Mutating a nanobody against the UPF0235 protein COY07_02810

The target was UPF0235 protein COY07_02810, from the bacterial candidate phyla.

Target sequence: MNTKIVQLIEDLKAKSPLYIRVKVLPKSPKNEVVEVMEDGTYKIRIAAPAEGGKANAELIKFLKKALGANKITILSGKADRLKLIKVT

Starting nanobody, numbered sequentially along the chain: QVQLQESGGGLVQAGGSLRLSCTVSGRTSSRSIFGWFRQAAGKGREFVAAMTLSSGNTYHTDSVKGRFTISKDSAKNTMYLQMNSLKPEDTAVYYCAHSTNIGAYDFAESYANWGQGTQVTVSS

The two are predicted to dock like this:
Amino acid sequence: MNTKIVQLIEDLKAKSPLYIRVKVLPKSPKNEVVEVMEDGTYKIRIAAPAEGGKANAELIKFLKKALGANKITILSGKADRLKLIKVT
Amino acid sequence: QVQLQESGGGLVQAGGSLRLSCTVSGRTSSRSIFGWFRQAAGKGREFVAAMTLSSGNTYHTDSVKGRFTISKDSAKNTMYLQMNSLKPEDTAVYYCAHSTNIGAYDFAESYANWGQGTQVTVSS
Repeated sequence: MNTKIVQLIEDLKAKSPLYIRVKVLPKSPKNEVVEVMEDGTYKIRIAAPAEGGKANAELIKFLKKALGANKITILSGKADRLKLIKVT
Repeated sequence: QVQLQESGGGLVQAGGSLRLSCTVSGRTSSRSIFGWFRQAAGKGREFVAAMTLSSGNTYHTDSVKGRFTISKDSAKNTMYLQMNSLKPEDTAVYYCAHSTNIGAYDFAESYANWGQGTQVTVSS
């Protein structure tokens, strides 16, 4: 199991809602957390194109399943690679 | 639970300096981040600066970069905000806060623990 995903699951259990900053890499072969950047941003590959909200929809689906979350909300950056995400 | 107590606020002339202290007690973790926020009258809380506990990385909002420096003294469990070249616009109640959510360091709602605040007033 990805250690970065495990940490987010633990963070969500400890405090909900959980807020994370994500940098999306669209048009990737798979969904995966690549790294946590020095400023705490989660760099995430998304297996969907950026257009038409497709990458956003895939990001939400990926995070909900990976974290066991009830809801994923993009608070800012819907048209931007850099997003603030609320996890509940 | 992490508990926070600010001190060092007061009245200072424009161009002057002031150092705020935030005494930290309770259990922290390797993922702890401490933030300074400020709230001017009639406004929301604004991010000022933050420091990660373990790595010592620091973050500053643009309007204070080069003037304010966040630091720590681990032996005293104290975080500091050194404020130089103070301006009347820096007048606010300053709050120290704690989170384990480094990625949202500039988002006040991500911080779980808050001090009571200390008033800083910069006169012209």

The structures and binding effects described here are computed estimates that only experiments could confirm.

The short version for p.Phe107Tyr, in the binder's CDR3, was likely no change in binding. Either ring lay against the target's Tyr19, Leu75 and Leu84, and the added hydroxyl found no partner. The starting sequence remained the working design.

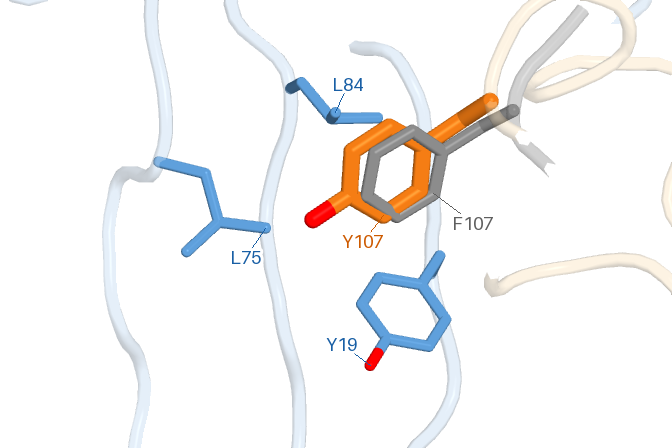
p.Phe107Tyr beside target Tyr19, Leu75 and Leu84, with the old side chain gray, the new one orange and target residues blue. In every panel, a dashed line is a polar contact in that particular model; the text counts only contacts that most of the models share.

When p.Tyr59Ser in CDR2 and p.Gly103Ile in CDR3 went in together, predicted affinity fell. Tyr59 had touched the target's Asp39 and hydrogen-bonded to its Glu38 backbone, while Gly103's backbone had bonded to target Arg21. The variant could not be placed reliably, so lost reach at 59 and crowding at 103 were only suspects.

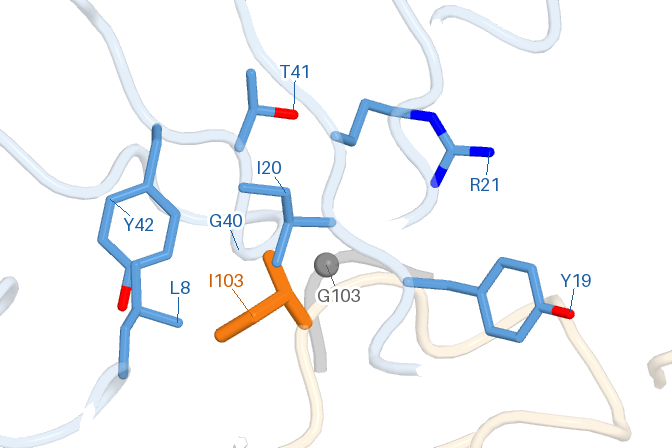
p.Gly103Ile near target Tyr19, Ile20 and Arg21.

Against the target, the p.Phe107Thr variant was predicted to perform worse than the working design. No dependable binding mode emerged. Threonine, small and partly polar, probably could not cover the hydrophobic patch that the ring had occupied.

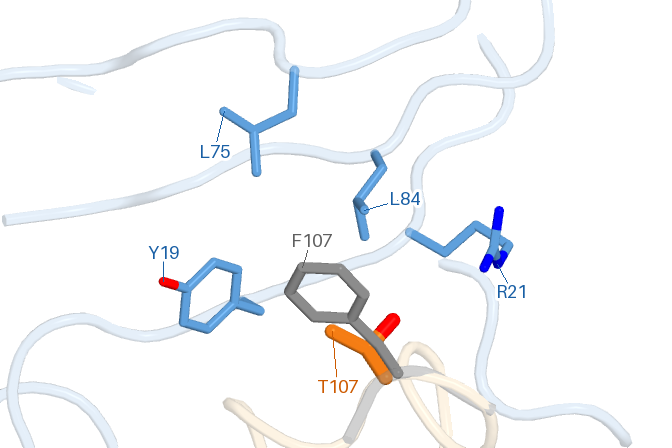
p.Phe107Thr with target Tyr19, Leu75 and Leu84.

Swapping in p.Tyr59Asn and p.Ala104Tyr gave a weaker binder in the model. The pair removed the ring beside target Asp39 and added one in CDR3, where alanine had sat against target Tyr19. The docking was uncertain, and either mutation could have been responsible.

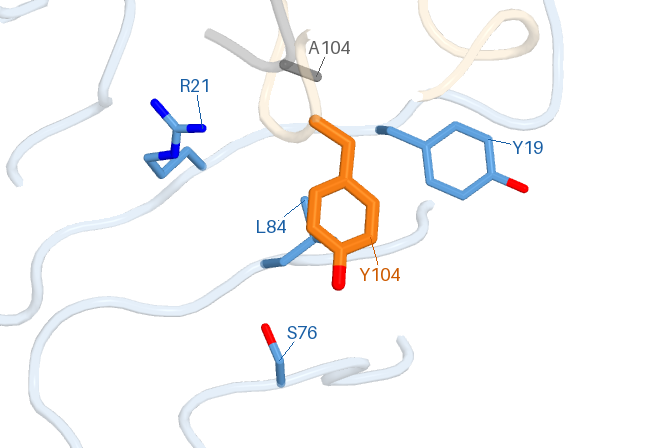
p.Ala104Tyr near target Tyr19, Arg21 and Leu84.

For p.Asn57Ser in CDR2, the short version was that binding likely stayed the same. Asparagine had only grazed the target's Glu38, and serine hydrogen-bonded to it. Such a bond at an interface edge may do little more than replace one to water. The mutation was not kept.

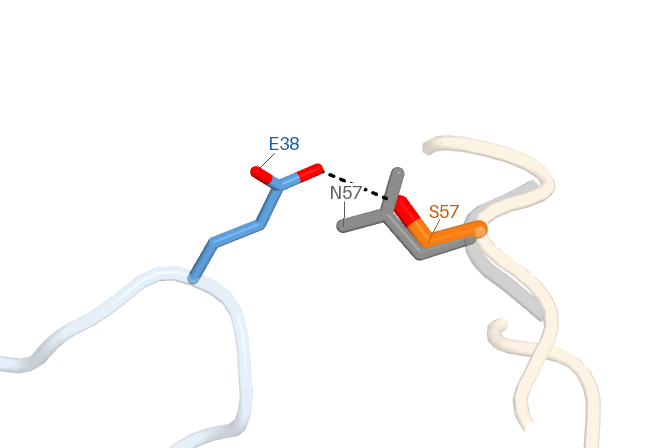
p.Asn57Ser beside target Glu38.

With p.Gly103Gln and p.Ala112Asp put into CDR3, predicted affinity rose, and this became the working design. In place of glycine's backbone bond to target Arg21, Gln103 reached the target's Leu8 and Ile20 and hydrogen-bonded to its Asp11. Asp112 formed a salt bridge with target Lys15, which alanine had scarcely met. The binder shifted, pressing its Asn101 against target Lys15, Leu18 and Tyr19 and lifting its Tyr59 off Asp39. Both new side chains found plausible partners, so neither could take sole credit.

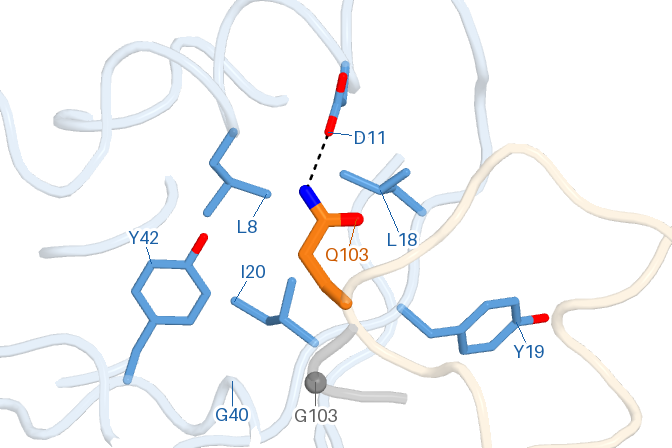
p.Gly103Gln among target Leu8, Asp11 and Ile20.

Made on this background, the p.Phe107Tyr variant was predicted to outperform the working design, and replaced it. The ring still met the target's Tyr19, Leu75 and Leu84, so the contacts did not explain the gain. Perhaps the shifted binder accommodated the hydroxyl better, since the same mutation had earlier been neutral.

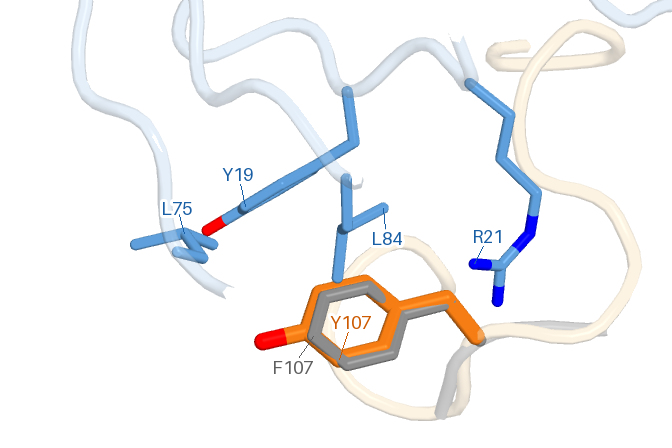
p.Phe107Tyr with target Tyr19, Arg21, Leu75 and Leu84.

Swapping in p.Tyr107Trp left a much weaker binder by prediction. The indole kept the target's two leucines but lost its Tyr19, and the binder moved. New contacts formed, including one from Thr100 to target Lys15, but Arg31 in CDR1 lost both its packing with target Gln7 and its salt bridge to Asp11. The larger ring apparently fitted only by disturbing the rest of the interface.

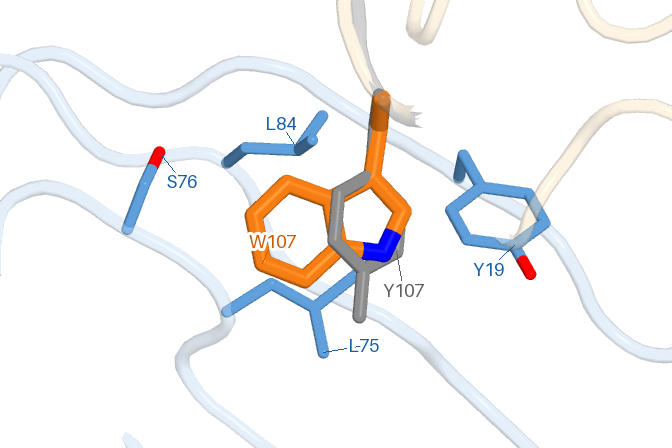
p.Tyr107Trp near target Tyr19, Leu75 and Leu84, with the old binder laid onto the new pose.

The verdict on p.Asn101Leu with p.Glu109Trp, both in CDR3, was likely worse binding. Leu101 lay against the target's Asp11 and Lys15, giving up asparagine's contacts with Leu18 and Tyr19, backbone hydrogen bond included. Trp109 leaned on target Tyr19, which glutamate had only brushed, and bonded through its backbone to Lys15. As the binder shifted, Gln103 left target Leu8, Asp11 and Ile20, and new CDR2 contacts seemingly did not compensate.

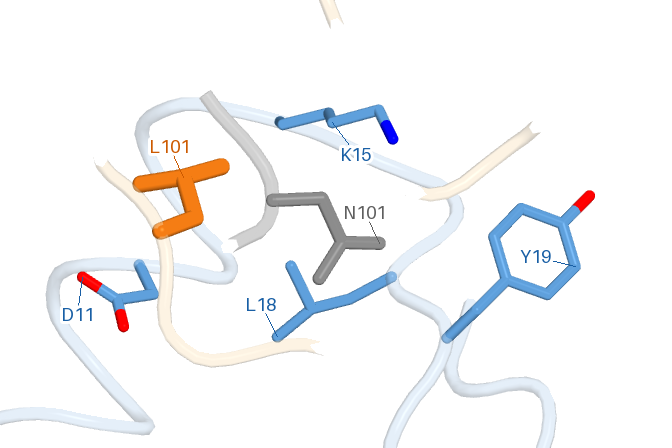
p.Asn101Leu among target Asp11, Lys15, Leu18 and Tyr19.

When p.Thr100Arg and p.Ser110Asn entered CDR3, predicted affinity fell sharply. Thr100 had been just within reach of target Lys15, whereas arginine found no lasting partner and may have been repelled by that lysine. Position 110 traded contact with target Tyr19 for a backbone bond to Lys15. The binder's Asn101 also lost its packing against target Lys15, Leu18 and Tyr19, though which mutation caused that was unclear.

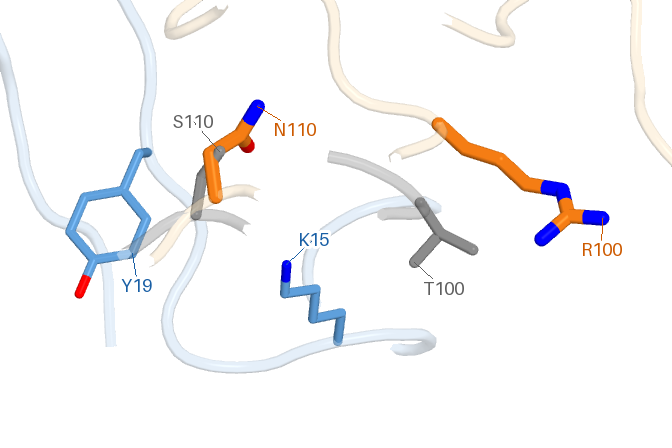
p.Ser110Asn and p.Thr100Arg near target Lys15 and Tyr19.

Against the target, the p.Asp106Thr variant did far worse than the working design in the prediction. This CDR3 aspartate had formed a salt bridge with target Arg21, which neutral threonine hardly reached. The binder's Arg31 also slipped off target Gln7. The charge pair looked like an important anchor.

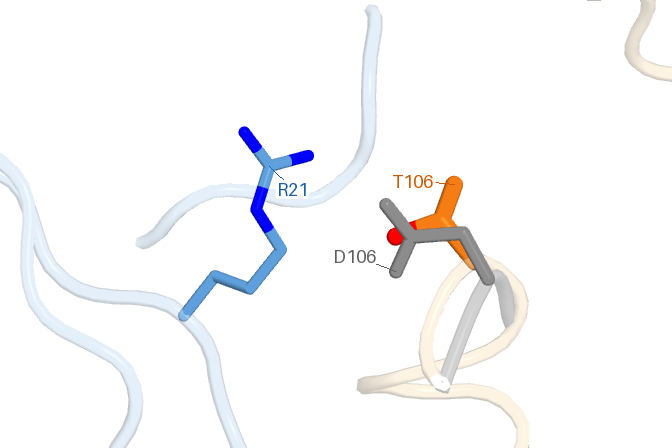
p.Asp106Thr beside target Arg21.

With p.Tyr107Ile swapped in, the binder ended up much weaker in the model, and its placement was unreliable. Hydrophobicity alone seemed insufficient for the target's Tyr19, Leu75 and Leu84, since a branched side chain lacks a ring's reach and flat face.

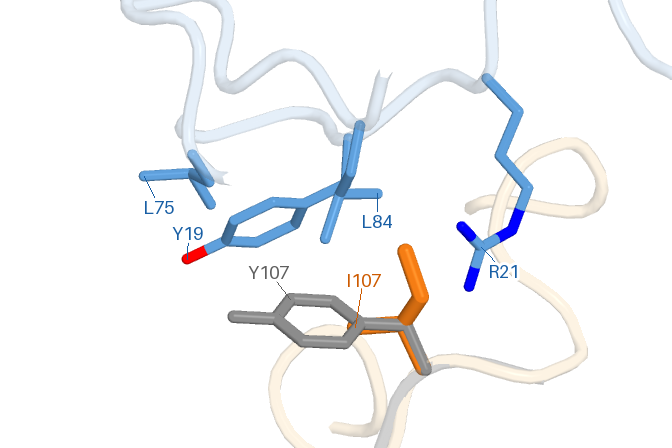
p.Tyr107Ile near target Tyr19, Leu75 and Leu84, with the variant laid onto the earlier design's pose.

The short version for p.Thr52Phe in CDR2 with p.Asn101Ser was likely much better binding, and the pair was carried forward. Thr52 had made no consistent contact, but phenylalanine covered the target's Asp39 and Gly40, where the lack of a glycine side chain lets a ring approach the backbone. Ser101 touched only target Asp11, relinquishing Lys15, Leu18 and Tyr19.

The binder resettled, with Tyr59 back on target Glu38 and Asp39 and Ile102 against Gly40. Gln103 left target Leu8, Asp11 and Ile20 and took over Asn101's packing on Leu18 and Tyr19 and its bond to the Tyr19 backbone. The smaller serine may have made room for this, but neither mutation was tested alone.

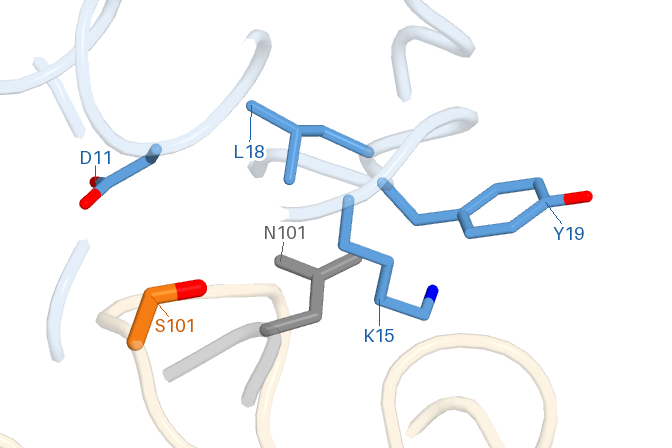
p.Asn101Ser with target Asp11, Lys15, Leu18 and Tyr19.

Once p.Ser110Phe was put into the binder, predicted affinity dropped steeply. Serine had only skimmed target Tyr19, and the variant had no trustworthy docking. A ring here may have crowded the binder's Tyr107 or distorted CDR3.

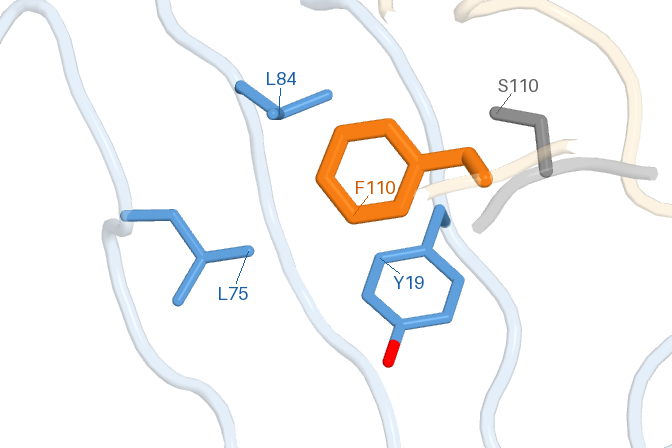
p.Ser110Phe near target Tyr19, Leu75 and Leu84.

The p.Asn57Glu variant was predicted to perform on par with the working design and was not kept. It replaced a glancing contact with a negative charge near the target's Glu38. With neither this nor serine's hydrogen bond mattering, the position was probably exposed and peripheral.

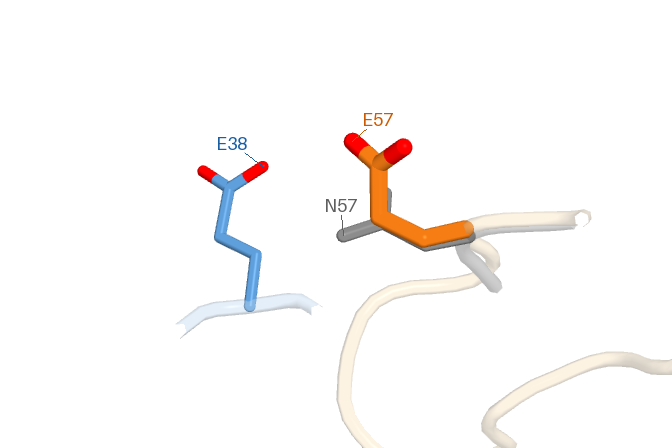
p.Asn57Glu beside target Glu38.

Swapping in p.Asp106Glu made for a weaker predicted binder. The salt bridge to target Arg21 survived, and the binder's Ile102 even gained target Val36, so the contacts offered no explanation. The longer, more flexible side chain may have held the charge less favorably.

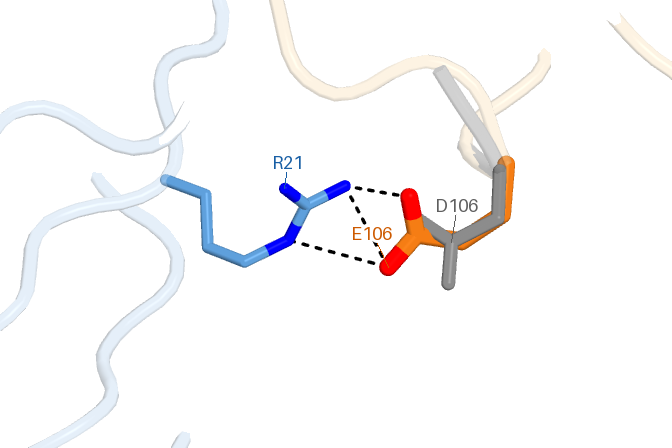
p.Asp106Glu beside target Arg21.

For p.Ser101Tyr with p.Gln103Asn, the short version was likely much worse binding. Tyr101 added the target's Ala14 and Lys15 to Asp11, but the shorter Asn103 touched only Ile20, losing Leu18, Tyr19 and the backbone bond. The binder's Ile102 lost its packing and hydrogen bond with target Tyr42, and its Ala104 came off Arg21. Together the mutations seemed to unseat the middle of CDR3.

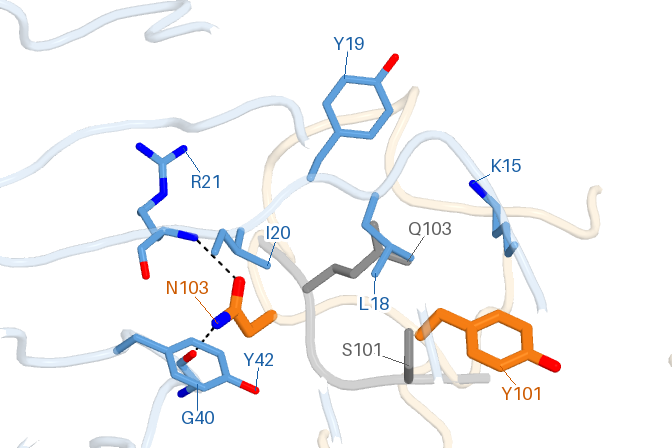
p.Gln103Asn and p.Ser101Tyr near target Lys15, Leu18, Tyr19 and Ile20.

When p.Phe52Trp and p.Ser101Thr went into the binder, predicted affinity declined. Position 52 still covered the target's Asp39 and Gly40, and 101 still met its Asp11. The unchanged contacts left the loss unexplained, though either larger side chain may have fitted less comfortably.

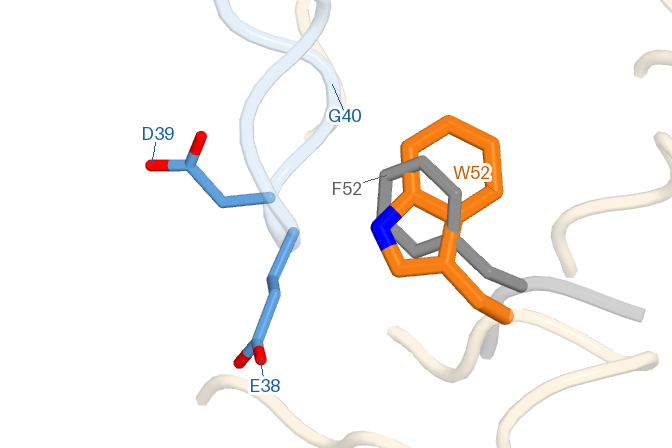
p.Phe52Trp with target Glu38, Asp39 and Gly40.

Against the target, the variant with p.Ile102Ser and p.Tyr107Asn was predicted to fare far worse than the working design. Ile102 had rested on target Gly40 and Tyr42, bonding to the latter through its backbone, and Tyr107 had covered target Tyr19, Leu75 and Leu84. No reliable complex emerged, plausibly because small polar residues had replaced two hydrophobic anchors at once.

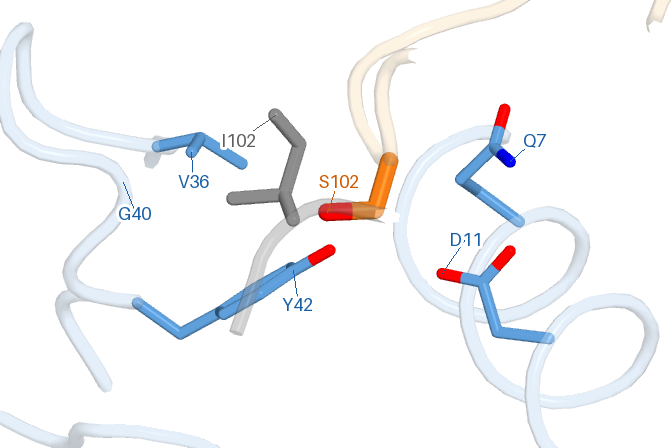
p.Ile102Ser near target Val36, Gly40 and Tyr42.

The best design overall carried p.Thr52Phe, p.Asn101Ser, p.Gly103Gln, p.Phe107Tyr and p.Ala112Asp. It was predicted to bind far better than the starting nanobody, with a confidently modelled interface.

Final sequence: QVQLQESGGGLVQAGGSLRLSCTVSGRTSSRSIFGWFRQAAGKGREFVAAMFLSSGNTYHTDSVKGRFTISKDSAKNTMYLQMNSLKPEDTAVYYCAHSTSIQAYDYAESYDNWGQGTQVTVSS

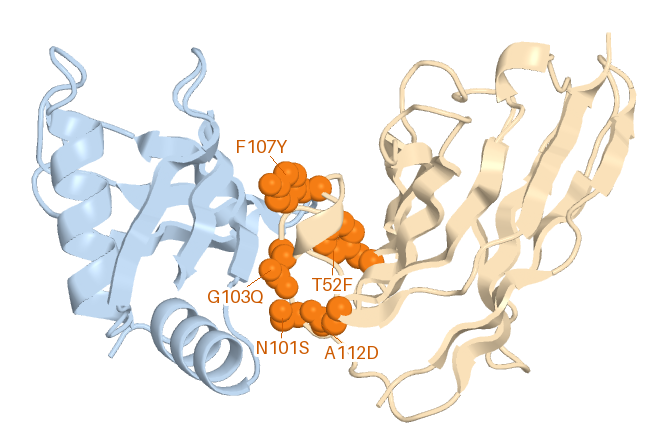
The final complex, with the target pale blue, the binder pale orange and side chains that differ from the start as orange spheres.

For this target, the predictions favored a binder with CDR3 laid along the Tyr19 strand. The clearest preferences were a six-membered ring at binder position 107, ultimately tyrosine, over the target's Tyr19, Leu75 and Leu84, and aspartate at 106 facing target Arg21. The best model also had Gln103 and Ala104 bonded to the target's Tyr19 backbone, hydrophobic Ile102 against its Gly40 and Tyr42, and a small serine at 101. Around these, the binder's Phe52 and Tyr59 rings covered the target loop from Glu38 to Gly40, while its Arg31 and Asp112 paired with target Asp11 and Lys15. Those assignments were less certain, since they rested on paired mutations or on contacts alone.

The predictions disfavored tryptophan or non-aromatic residues at 107, a neutral or longer side chain at 106, and a ring at 110. Paired mutations also cautioned against shrinking Tyr59 or Ile102, enlarging Ser101, or placing arginine at 100, while position 57 appeared indifferent. Added contacts often failed to help, so the predictions favored side chains that fitted while leaving the main anchors seated.